The target is a carrier domain-containing protein from a Clostridiales bacterium.

Target sequence: MTRRELMERICEITREATGAALSETESLKESGLDSLALVTVIAGIEERFGFFFRDDDLDPERLTTLEALAEITEKYI

Starting antibody Fv, numbered sequentially along each chain: VH: QVQLQQSGPELVKPGASVKISCKASGYNFTDHSMSWVKQRPGEGPEWIGRIFPPFDHTSSTGKFKDKATLTADKSSNTAYIHLSSLTSEDSAVYFCAREESGISLDYWGQGTTLTVSS VL: DIQMTQSPASLSASVGEAVTITCRLSENVEDYLAWYQQKQGKSPQLLVYRASNLFEGVPSRFSGSGSGTQFSLKINSLQPEDFGTYYCQHSGRGPPTFGGGTKLEIK

This is the structural model for those sequences.
């Protein structure tokens, strides 16, 4: 799976779980993801790809963009 | 000194629910996930799930998704597992355990024995 | 699901001997493998994390090695207090799971 394909999947998961449309150029916060919605997206990614994020990767200050979320997800797939 | 103190043993009837507590001390509660582990007599440990208190993010196996609900109270440094619709198969010792680096369980509670008996 | 085979299932050895317990996995978990000791009636205790790092307070006669799909726990100069059950546990992809255990008995 390419980085681009993964980012598209994360967008799909986000829309299904929260209704939000993520942007490749804006932060997740600017795309309308609050803290509760981010937790929902993280859980959706775990369910979709069959893994659990480790604590070291679950830092709200690092999980700020669609690309950051994809980059961290790639460590597990 | 890291300590995890669990609530006392529980004896309950089938169909009931129970809430087991795990009070943490000696570290910053929000720096680590808390895992819950089930162990039936004569069997190895079985991981149930974890909660990461800063996010309240939970992860659990499919086997336990409808059985166990994990919560945390940051003001009291206490993690909880709520077990519902109990059957005799839920009779076990339940441990809380702190995650280090999200990969190992470095400190464990003393265990809480749950007996489901008609 | 990642399959784990812990061997041997039981082991009998004399004080002063060296013993090795192995854990083999169906998938690469890098170094995300831990070892625990459990005494009868007590909670498990962490011995080794990230395959080879000795946990604080664990005697230096314990050591872990391996990566990927095969890991070992070695106990040099076995002591009477080392009897009990040993478990490996991975935290690679998917849910963490424990191995089947190795019961260590002293001859």
């Amino acid at each position: 799976m390419t980085r681009r394909e993964l980012m598209e999947r994360i967008c799909e998961i986000t829309r299904e779980a929260t209704g939000a449309a993520l942007s490749e150029t804006e932060s997740l916060k600017e795309s309308g993801l609050d803290s509760l919605a981010l937790v929902t997206v993280i859980a959706g990614i775990e369910e979709r790809f069959g893994f659990f994020f480790r604590d070291d990767d679950l830092d709200p200050e690092r999980l700020t963009t669609l690309e950051a979320l994809a980059e961290i997800t790639e460590k597990y797939i | 000194q890291v300590q995890l103190q669990q609530s006392g043993p529980e004896l309950v009837k089938p169909g009931a629910s129970v809430k087991i507590s795990c009070k943490a001390s000696g570290y910053n509660f929000t720096d680590h996930s808390m895992s819950w582990v089930k162990q039936r007599p004569g069997e190895g440990p079985e991981w149930i799930g974890r909660i990461f208190p800063p996010f309240d993010h939970t992860s659990s196996t499919g086997k336990f998704k409808d059985k166990a609900t994990l919560t945390a109270d940051k003001s009291s440094n206490t993690a909880y597992i709520h077990l519902s619709s109990l059957t005799s198969e839920d009779s076990a010792v339940y441990f809380c355990a702190r995650e280090e680096s999200g990969i190992s369980l470095d400190y464990w509670g003393q265990g809480t024995t749950l007996t489901v008996s008609s | 699901d990642i399959q784990m085979t812990q061997s041997p299932a039981s082991l009998s050895a004399s004080v002063g001997e060296a013993v090795t317990i192995t854990c083999r996995l169906s998938e690469n978990v890098e170094d995300y493998l831990a070892w625990y000791q459990q005494k009868q009636g007590k909670s498990p205790q962490l011995l080794v994390y990230r395959a080879s790092n000795l946990f604080e307070g664990v005697p230096s006669r314990f050591s872990g090695s391996g990566s990927g799909t095969q890991f070992s726990l070695k106990i040099n100069s076995l002591q009477p207090e080392d009897f009990g059950t040993y478990y490996c546990q991975h935290s690679g992809r998917g849910p963490p799971t424990f191995g089947g255990g190795t019961k260590l008995e002293i001859k």

All structures and binding effects here are computed, and none is measured.

## Candidate 1

Light-chain p.Pro96Trp may make the binder more potent than the starting design, by prediction. In CDR-L3, proline grazes target Phe52, while the larger indole also reaches target Arg54. Light-chain Gly94 gains a backbone hydrogen bond to target Gly50, although contacts from light-chain Arg93 to target Tyr76 and light-chain Pro95 to target Phe52 disappear. Tryptophan probably fills this space better. This becomes the baseline.

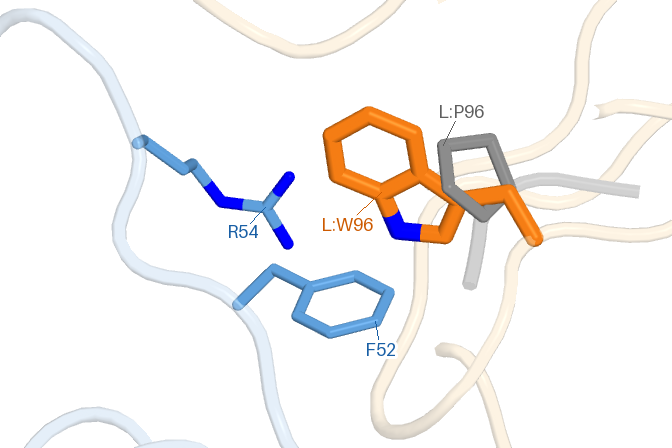
Light-chain p.Pro96Trp beside target Phe52 and Arg54, with the old side chain gray, the new one orange and target residues blue. Each close-up shows one of several predicted models, with close polar atoms joined by dashes; the text follows the consensus of the predictions, so the two can differ.

## Candidate 2

Carrying heavy-chain p.His57Ile and light-chain p.Arg93Tyr, the binder is predicted to bind far more weakly than the baseline. His57, in CDR-H2, lies against target Ile42, Ala43 and Leu58 and hydrogen-bonds to target Glu46, which an isoleucine side chain cannot do. Arg93 rests on target Phe51. No reliable complex emerges, so the new contacts are unknown.

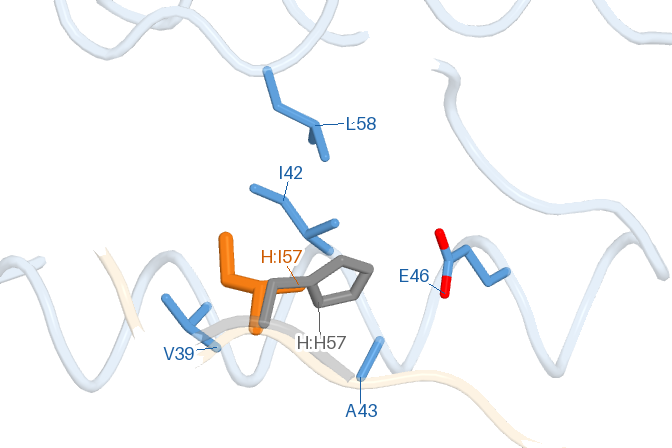
Heavy-chain p.His57Ile overlaid on the earlier pose, near target Ile42, Ala43 and Glu46.

## Candidate 3

The predicted consequence of heavy-chain p.Phe52Val/p.Phe55Gln/p.Gly102Gln and light-chain p.Ser91Asn is greatly weakened binding. Between them, the two CDR-H2 phenylalanines cover target Val39, Ile42, Asp55, Leu58, Pro60 and Leu63. Shrinking one and making the other polar plausibly uncovers this mostly greasy patch. Gly102 and Ser91 also make backbone hydrogen bonds with target Arg54, and the candidate's placement is too uncertain to assign blame.

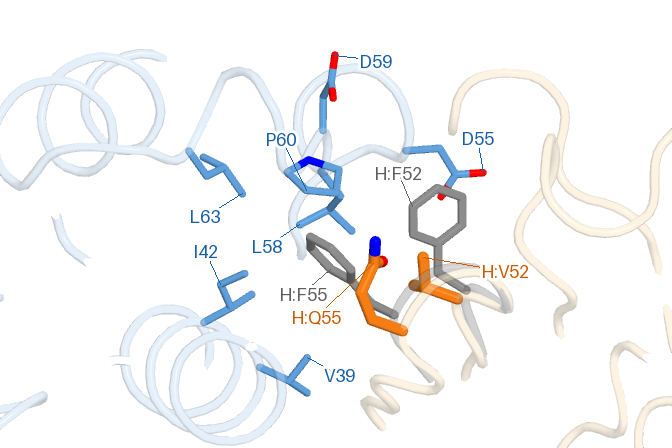
Heavy-chain p.Phe52Val/p.Phe55Gln overlaid on the earlier pose, near target Val39, Asp55, Leu58 and Pro60.

## Candidate 4

Heavy-chain p.Ser59Arg/p.Gly102Leu/p.Ile103Asp with light-chain p.Ser91Gly may leave the binder far less potent, and the modelled complex is unreliable. Ser59 hydrogen-bonds to target Glu46 beside target Phe52, where arginine may be too bulky despite its complementary charge. The other three substitutions alter residues bordering target Arg54.

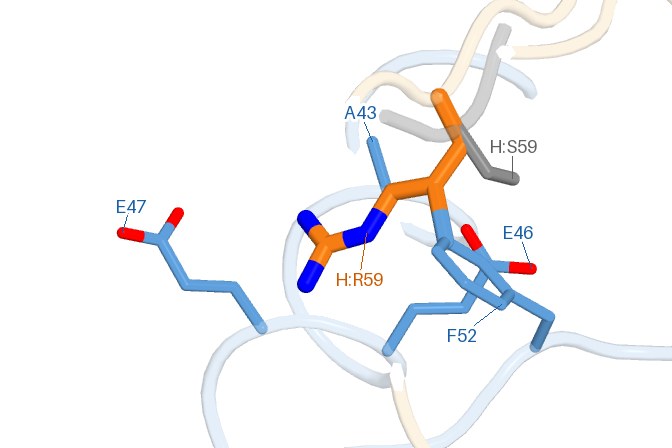
Heavy-chain p.Ser59Arg near target Glu46, Glu47 and Phe52.

## Candidate 5

With heavy-chain p.Phe52Asn/p.His57Tyr, the computed interaction is much weaker than the baseline's. Tyr57 keeps the hydrogen bond to target Glu46 and extends its packing to target Val39. Asn52, however, only brushes target Asp55 and Leu58, which phenylalanine covers, and heavy-chain Lys65 loses a salt bridge to target Glu47. The missing ring is a likely cost, though it is not tested alone.

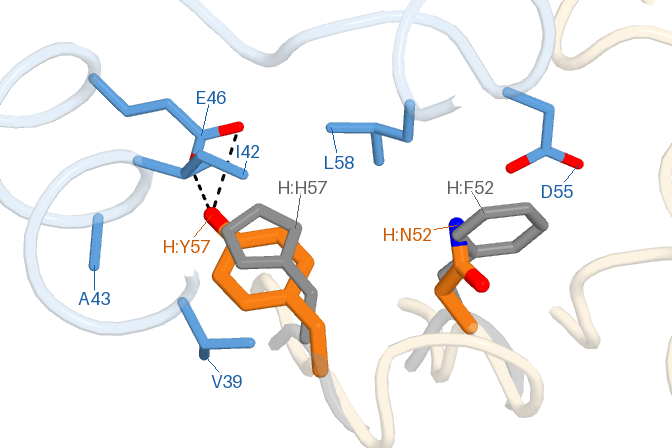
Heavy-chain p.Phe52Asn/p.His57Tyr near target Ile42, Glu46, Asp55 and Leu58.

## Candidate 6

The expected consequence of heavy-chain p.Thr58Val/p.Ser104Gly is strengthened binding. Thr58 only skims target Glu46, and neither new residue makes lasting target contact. Instead, heavy-chain Ser101 in CDR-H3 now nestles against target Asp56 and hydrogen-bonds to it, suggesting an indirect effect on loop shape. Both substitutions join the baseline.

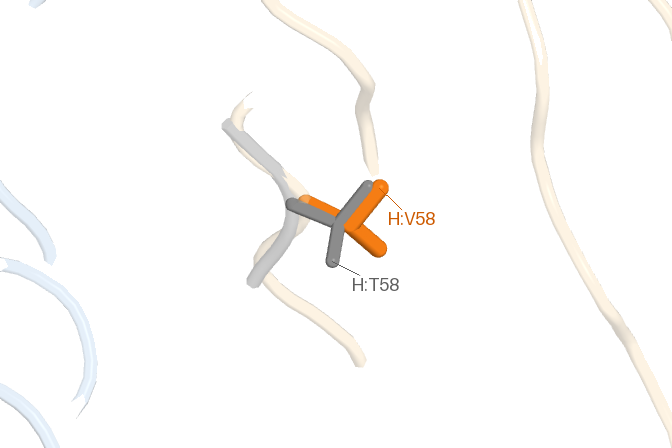
Heavy-chain p.Thr58Val, with no target residue close enough to draw.

## Candidate 7

Heavy-chain p.Phe52Tyr with light-chain p.Tyr32Arg may lower predicted potency relative to the baseline. Tyr52 retains the packing on target Asp55 and Leu58. In CDR-L1, Arg32 still lies against target Arg54 but now brings two positive charges together, a plausible penalty. Heavy-chain Ser101 also stops packing against target Asp56.

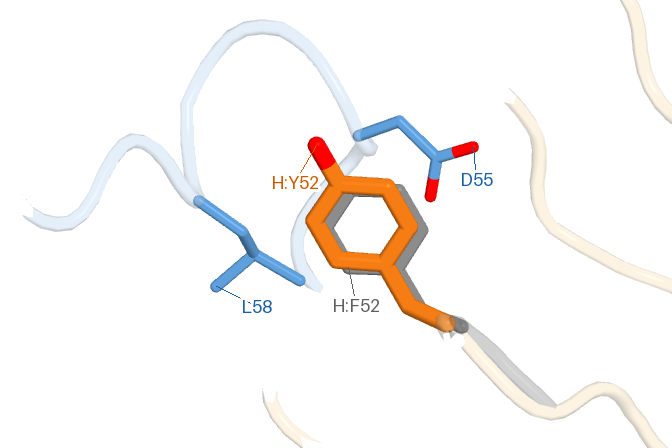
Heavy-chain p.Phe52Tyr beside target Asp55 and Leu58.

## Candidate 8

Carrying heavy-chain p.Ser59Thr/p.Ser101Asp and light-chain p.Tyr32Phe/p.Ser91Thr, the binder forms a far weaker modelled interaction. Target Glu46 loses both its hydrogen bond from position 59 and its salt bridge with heavy-chain Arg50. Asp101 hydrogen-bonds to the target backbone but puts a negative charge beside target Asp56. Both light-chain replacements loosen contact with target Arg54, so several costs may add up.

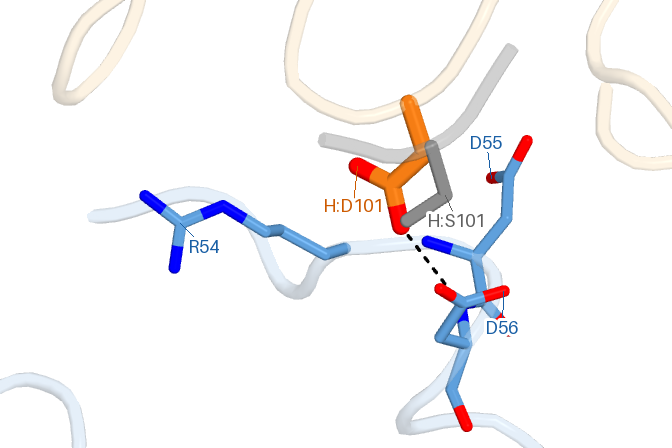
Heavy-chain p.Ser101Asp near target Arg54, Asp55 and Asp56.

## Candidate 9

The computed consequence of heavy-chain p.Pro53Ile/p.Pro54Tyr/p.Ile103Thr and light-chain p.Gly92Ser is tighter binding. None of the replaced residues holds the target steadily, nor do Ile53 and Thr103. Tyr54, however, lays its ring against target Pro60, a favorable type of pairing, and Ser92 lightly touches target Phe52, Arg54 and Tyr76. Light-chain Trp96 also settles onto target Phe53 and Arg54. The broader contact may explain the gain, and all four substitutions carry forward.

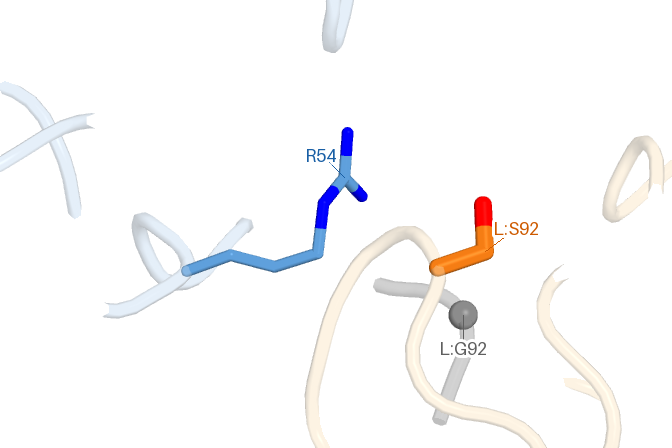
Light-chain p.Gly92Ser beside target Arg54.

## Candidate 10

Heavy-chain p.Phe55Ile/p.Thr103Ile with light-chain p.Ser92Glu may raise predicted potency above the baseline. Glu92 turns a glancing contact into a salt bridge and backbone hydrogen bond with target Arg54, while light-chain Gly94 pairs with the backbone of target Phe52. Ile55 keeps target Val39, Leu58 and Pro60 covered but gives up Leu63, and the restored Ile103 has no stable contact. The charge pairing is an appealing, unisolated explanation, even though heavy-chain Glu99 now sits near the like-charged target Asp55. This is the new baseline.

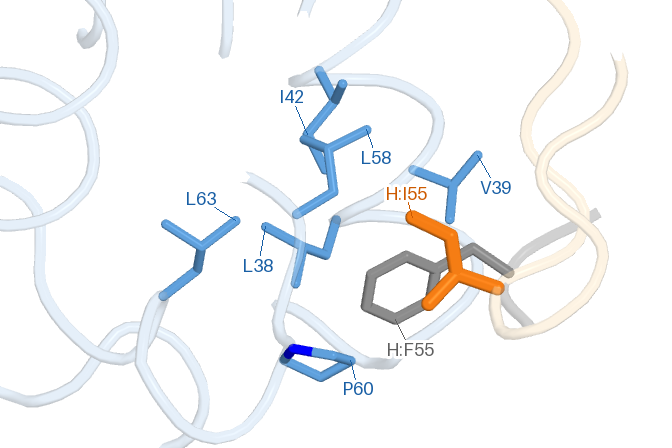
Heavy-chain p.Phe55Ile near target Val39, Leu58, Pro60 and Leu63.

## Candidate 11

With heavy-chain p.Arg50Met/p.Ser59Thr and light-chain p.Tyr32Phe/p.Ser91Gly, predicted binding falls far below the baseline, with no trustworthy placement. Arg50 bridges target Glu46 and Asp55 and hydrogen-bonds to the backbone of target Phe53. Neutral methionine cannot replace that network, which is probably costly. The other substitutions disturb partners of target Glu46 and Arg54.

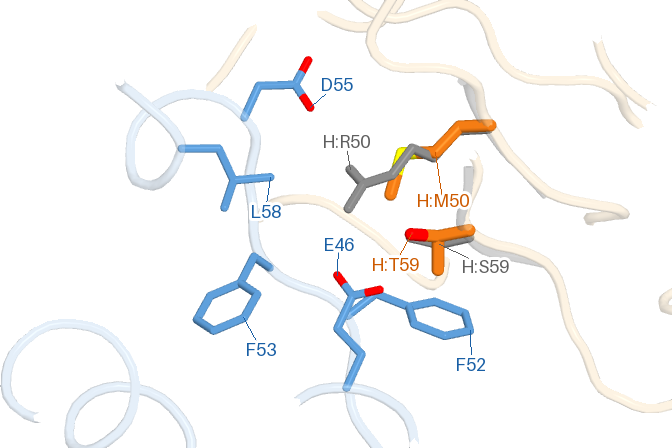
Heavy-chain p.Arg50Met/p.Ser59Thr overlaid on the earlier pose, near target Glu46, Phe53 and Asp55.

## Candidate 12

The modelled consequence of heavy-chain p.His57Phe and light-chain p.Arg93Ser is much weaker binding. Phe57 still packs against the target helix and adds target Leu58, but cannot hydrogen-bond to target Glu46. Short Ser93 only grazes target Tyr76, where arginine lies snugly, and light-chain Gly94 loses its backbone bond. Extra hydrophobic contact apparently fails to compensate.

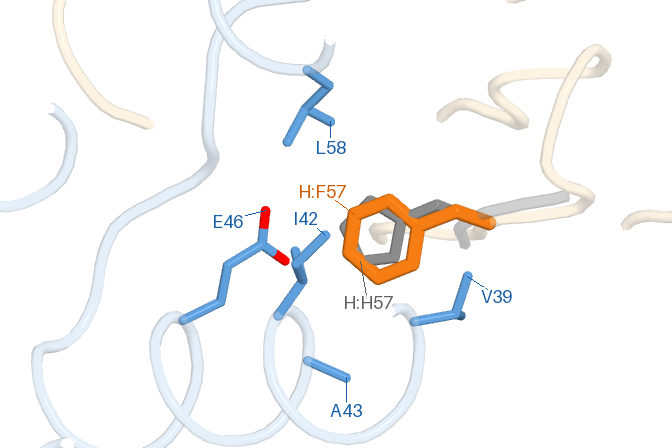
Heavy-chain p.His57Phe near target Val39, Ile42, Glu46 and Leu58.

## Candidate 13

Heavy-chain p.Ser33Thr/p.Ile55Phe/p.His57Tyr with light-chain p.Trp96Pro may sharply reduce predicted potency. Phe55 and Tyr57 retain their predecessors' contacts, but Pro96 abandons target Phe52, Phe53 and Arg54, consistent with the earlier benefit of tryptophan. In CDR-H1, Thr33 keeps only one of serine's two hydrogen bonds to target Asp55. Heavy-chain Arg50 also loses both salt bridges, and heavy-chain Ser59 its bond to target Glu46.

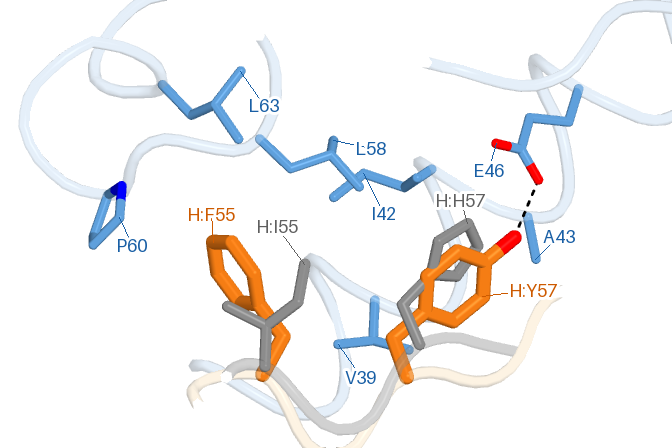
Heavy-chain p.Ile55Phe/p.His57Tyr near target Val39, Glu46, Leu58 and Pro60.

## Candidate 14

Carrying heavy-chain p.Ile55Leu/p.Asp56Glu/p.Gly102Ser and light-chain p.Gly94Asn, the binder is expected to hold the target far less tightly. Leu55 loses target Val39, while Glu56 and Ser102 remain marginal contacts. Asn94 adds packing, but its backbone bond moves from target Phe52 to Gly50. CDR-L3 may be shifting, since light-chain Glu92 and Arg93 lose contacts too. The salt bridge from heavy-chain Arg50 to target Glu46 also breaks.

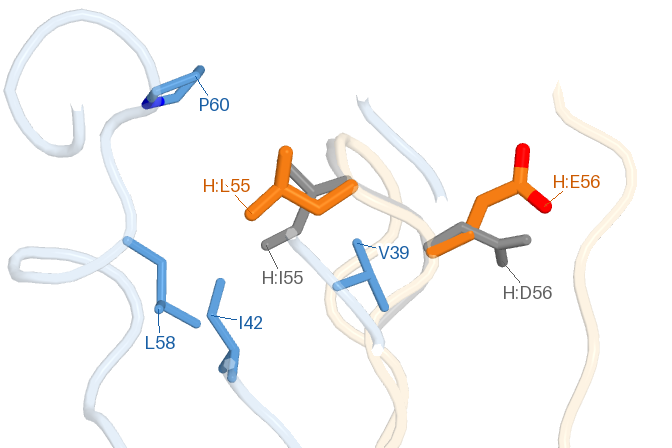
Heavy-chain p.Ile55Leu/p.Asp56Glu near target Val39, Leu58 and Pro60.

## Candidate 15

The predicted consequence of heavy-chain p.Ser33Lys/p.Arg50Lys/p.Ile55Tyr is severely weakened binding, without a dependable complex. Both lysines suit target Asp55 in charge, but Lys33 may crowd serine's close fit, and Lys50 lacks arginine's broad hydrogen-bonding head. Tyr55 brings a hydroxyl to a hydrophobic patch.

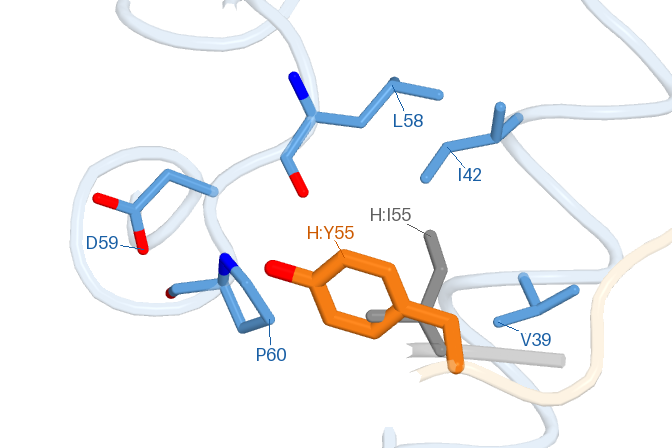
Heavy-chain p.Ile55Tyr overlaid on the earlier pose, near target Val39, Leu58 and Pro60.

## Candidate 16

Heavy-chain p.Tyr54Trp with light-chain p.Tyr32Phe may render the binder much less potent, as modelled. The new rings keep their respective partners, target Pro60 and Arg54, so local contacts do not explain the drop. Elsewhere, heavy-chain His57 and Ser101 lose packing, and light-chain Gly94 loses its backbone bond.

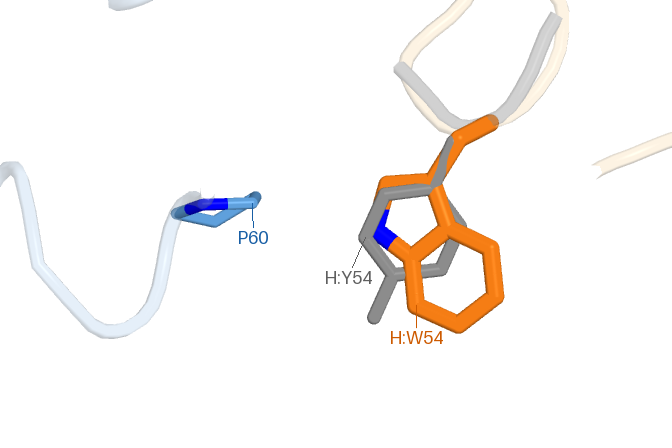
Heavy-chain p.Tyr54Trp beside target Pro60.

## Candidate 17

With heavy-chain p.Tyr54Arg/p.Ser59Gly and light-chain p.Arg93Lys/p.Gly94Phe, the computed interaction is far weaker than the baseline's. The first three substitutions forfeit, respectively, packing on target Pro60, the hydrogen bond to target Glu46 and packing on target Tyr76. Phe94 meets target Phe51 and Phe52 but loses the backbone bond. Its bulk may displace light-chain Pro95 and Trp96, which both shed contacts.

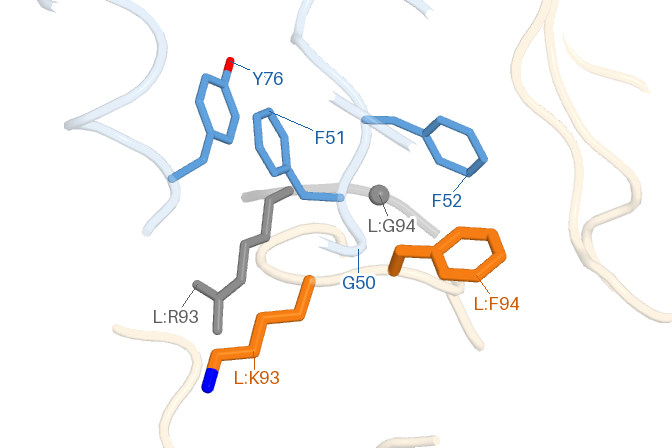
Light-chain p.Arg93Lys/p.Gly94Phe near target Phe51, Phe52 and Tyr76.

## Candidate 18

The expected consequence of heavy-chain p.Ser33Arg/p.Tyr54Ile and light-chain p.Tyr32Trp/p.Gly94Tyr is greatly weakened binding, and no convincing complex forms. Three substitutions enlarge residues already touching target Asp55, Arg54 and Phe52, while Ile54 removes the ring on target Pro60. Crowding is plausible but unconfirmed.

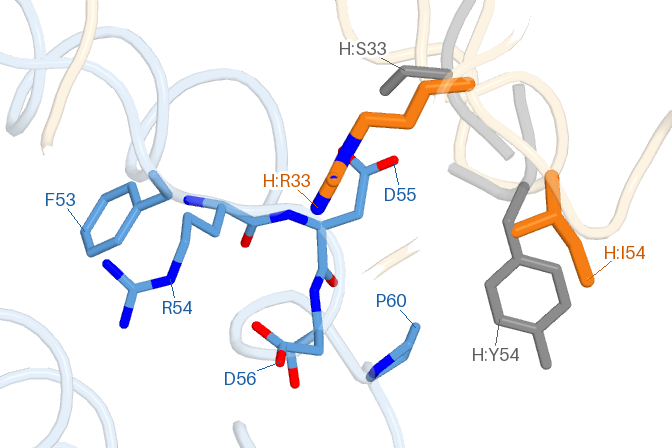
Heavy-chain p.Ser33Arg/p.Tyr54Ile overlaid on the earlier pose, near target Asp55 and Pro60.

## The final design

Candidate 10 is the best overall, with a confidently modelled interface and much stronger predicted binding than the start. It carries heavy-chain p.Pro53Ile/p.Pro54Tyr/p.Phe55Ile/p.Thr58Val/p.Ser104Gly and light-chain p.Gly92Glu/p.Pro96Trp.

Final sequence: VH: QVQLQQSGPELVKPGASVKISCKASGYNFTDHSMSWVKQRPGEGPEWIGRIFIYIDHVSSTGKFKDKATLTADKSSNTAYIHLSSLTSEDSAVYFCAREESGIGLDYWGQGTTLTVSS VL: DIQMTQSPASLSASVGEAVTITCRLSENVEDYLAWYQQKQGKSPQLLVYRASNLFEGVPSRFSGSGSGTQFSLKINSLQPEDFGTYYCQHSERGPWTFGGGTKLEIK

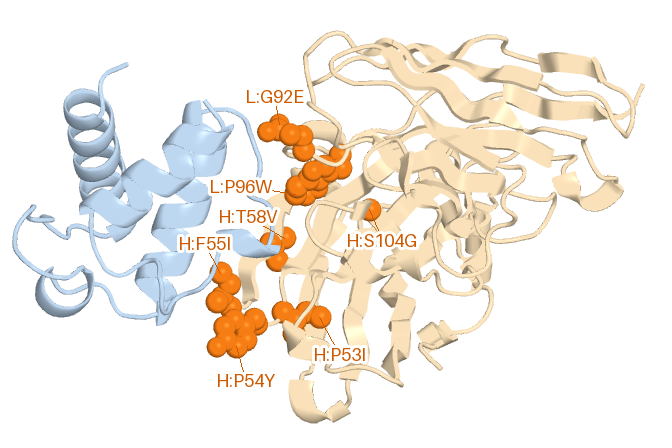
The final complex, with the target pale blue, the binder pale orange and side chains differing from the start as orange spheres.

## What the target wants

Only light-chain p.Pro96Trp is tested alone, so most preferences are inferred from combinations.

Around target Glu46, Asp55 and Asp56, the predictions favor well-fitted hydrogen-bond donors: heavy-chain Arg50 spanning the first two, His57 and Ser59 at Glu46, Ser33 at Asp55 and Ser101 at Asp56. Over target Val39, Leu58 and Pro60, they favor hydrophobic cover from heavy-chain Phe52, Tyr54 and Ile55.

At target Arg54, they favor the negative charge of light-chain Glu92, flanked by light-chain Tyr32 and Trp96. That tryptophan also covers target Phe52 and Phe53, while heavy-chain Trp47 and light-chain Pro95 help enclose target Phe52. Light-chain Gly94 supplies backbone pairing, and light-chain Arg93 rests on target Tyr76.

The predictions argue against adding like charges beside target Arg54 or Asp56, putting polar residues on the hydrophobic patch, and enlarging heavy-chain Ser33, heavy-chain Ser59 or light-chain Gly94. Even conservative swaps call for caution, since every candidate replacing heavy-chain Arg50, heavy-chain His57 or light-chain Tyr32 is predicted to bind more weakly than its baseline.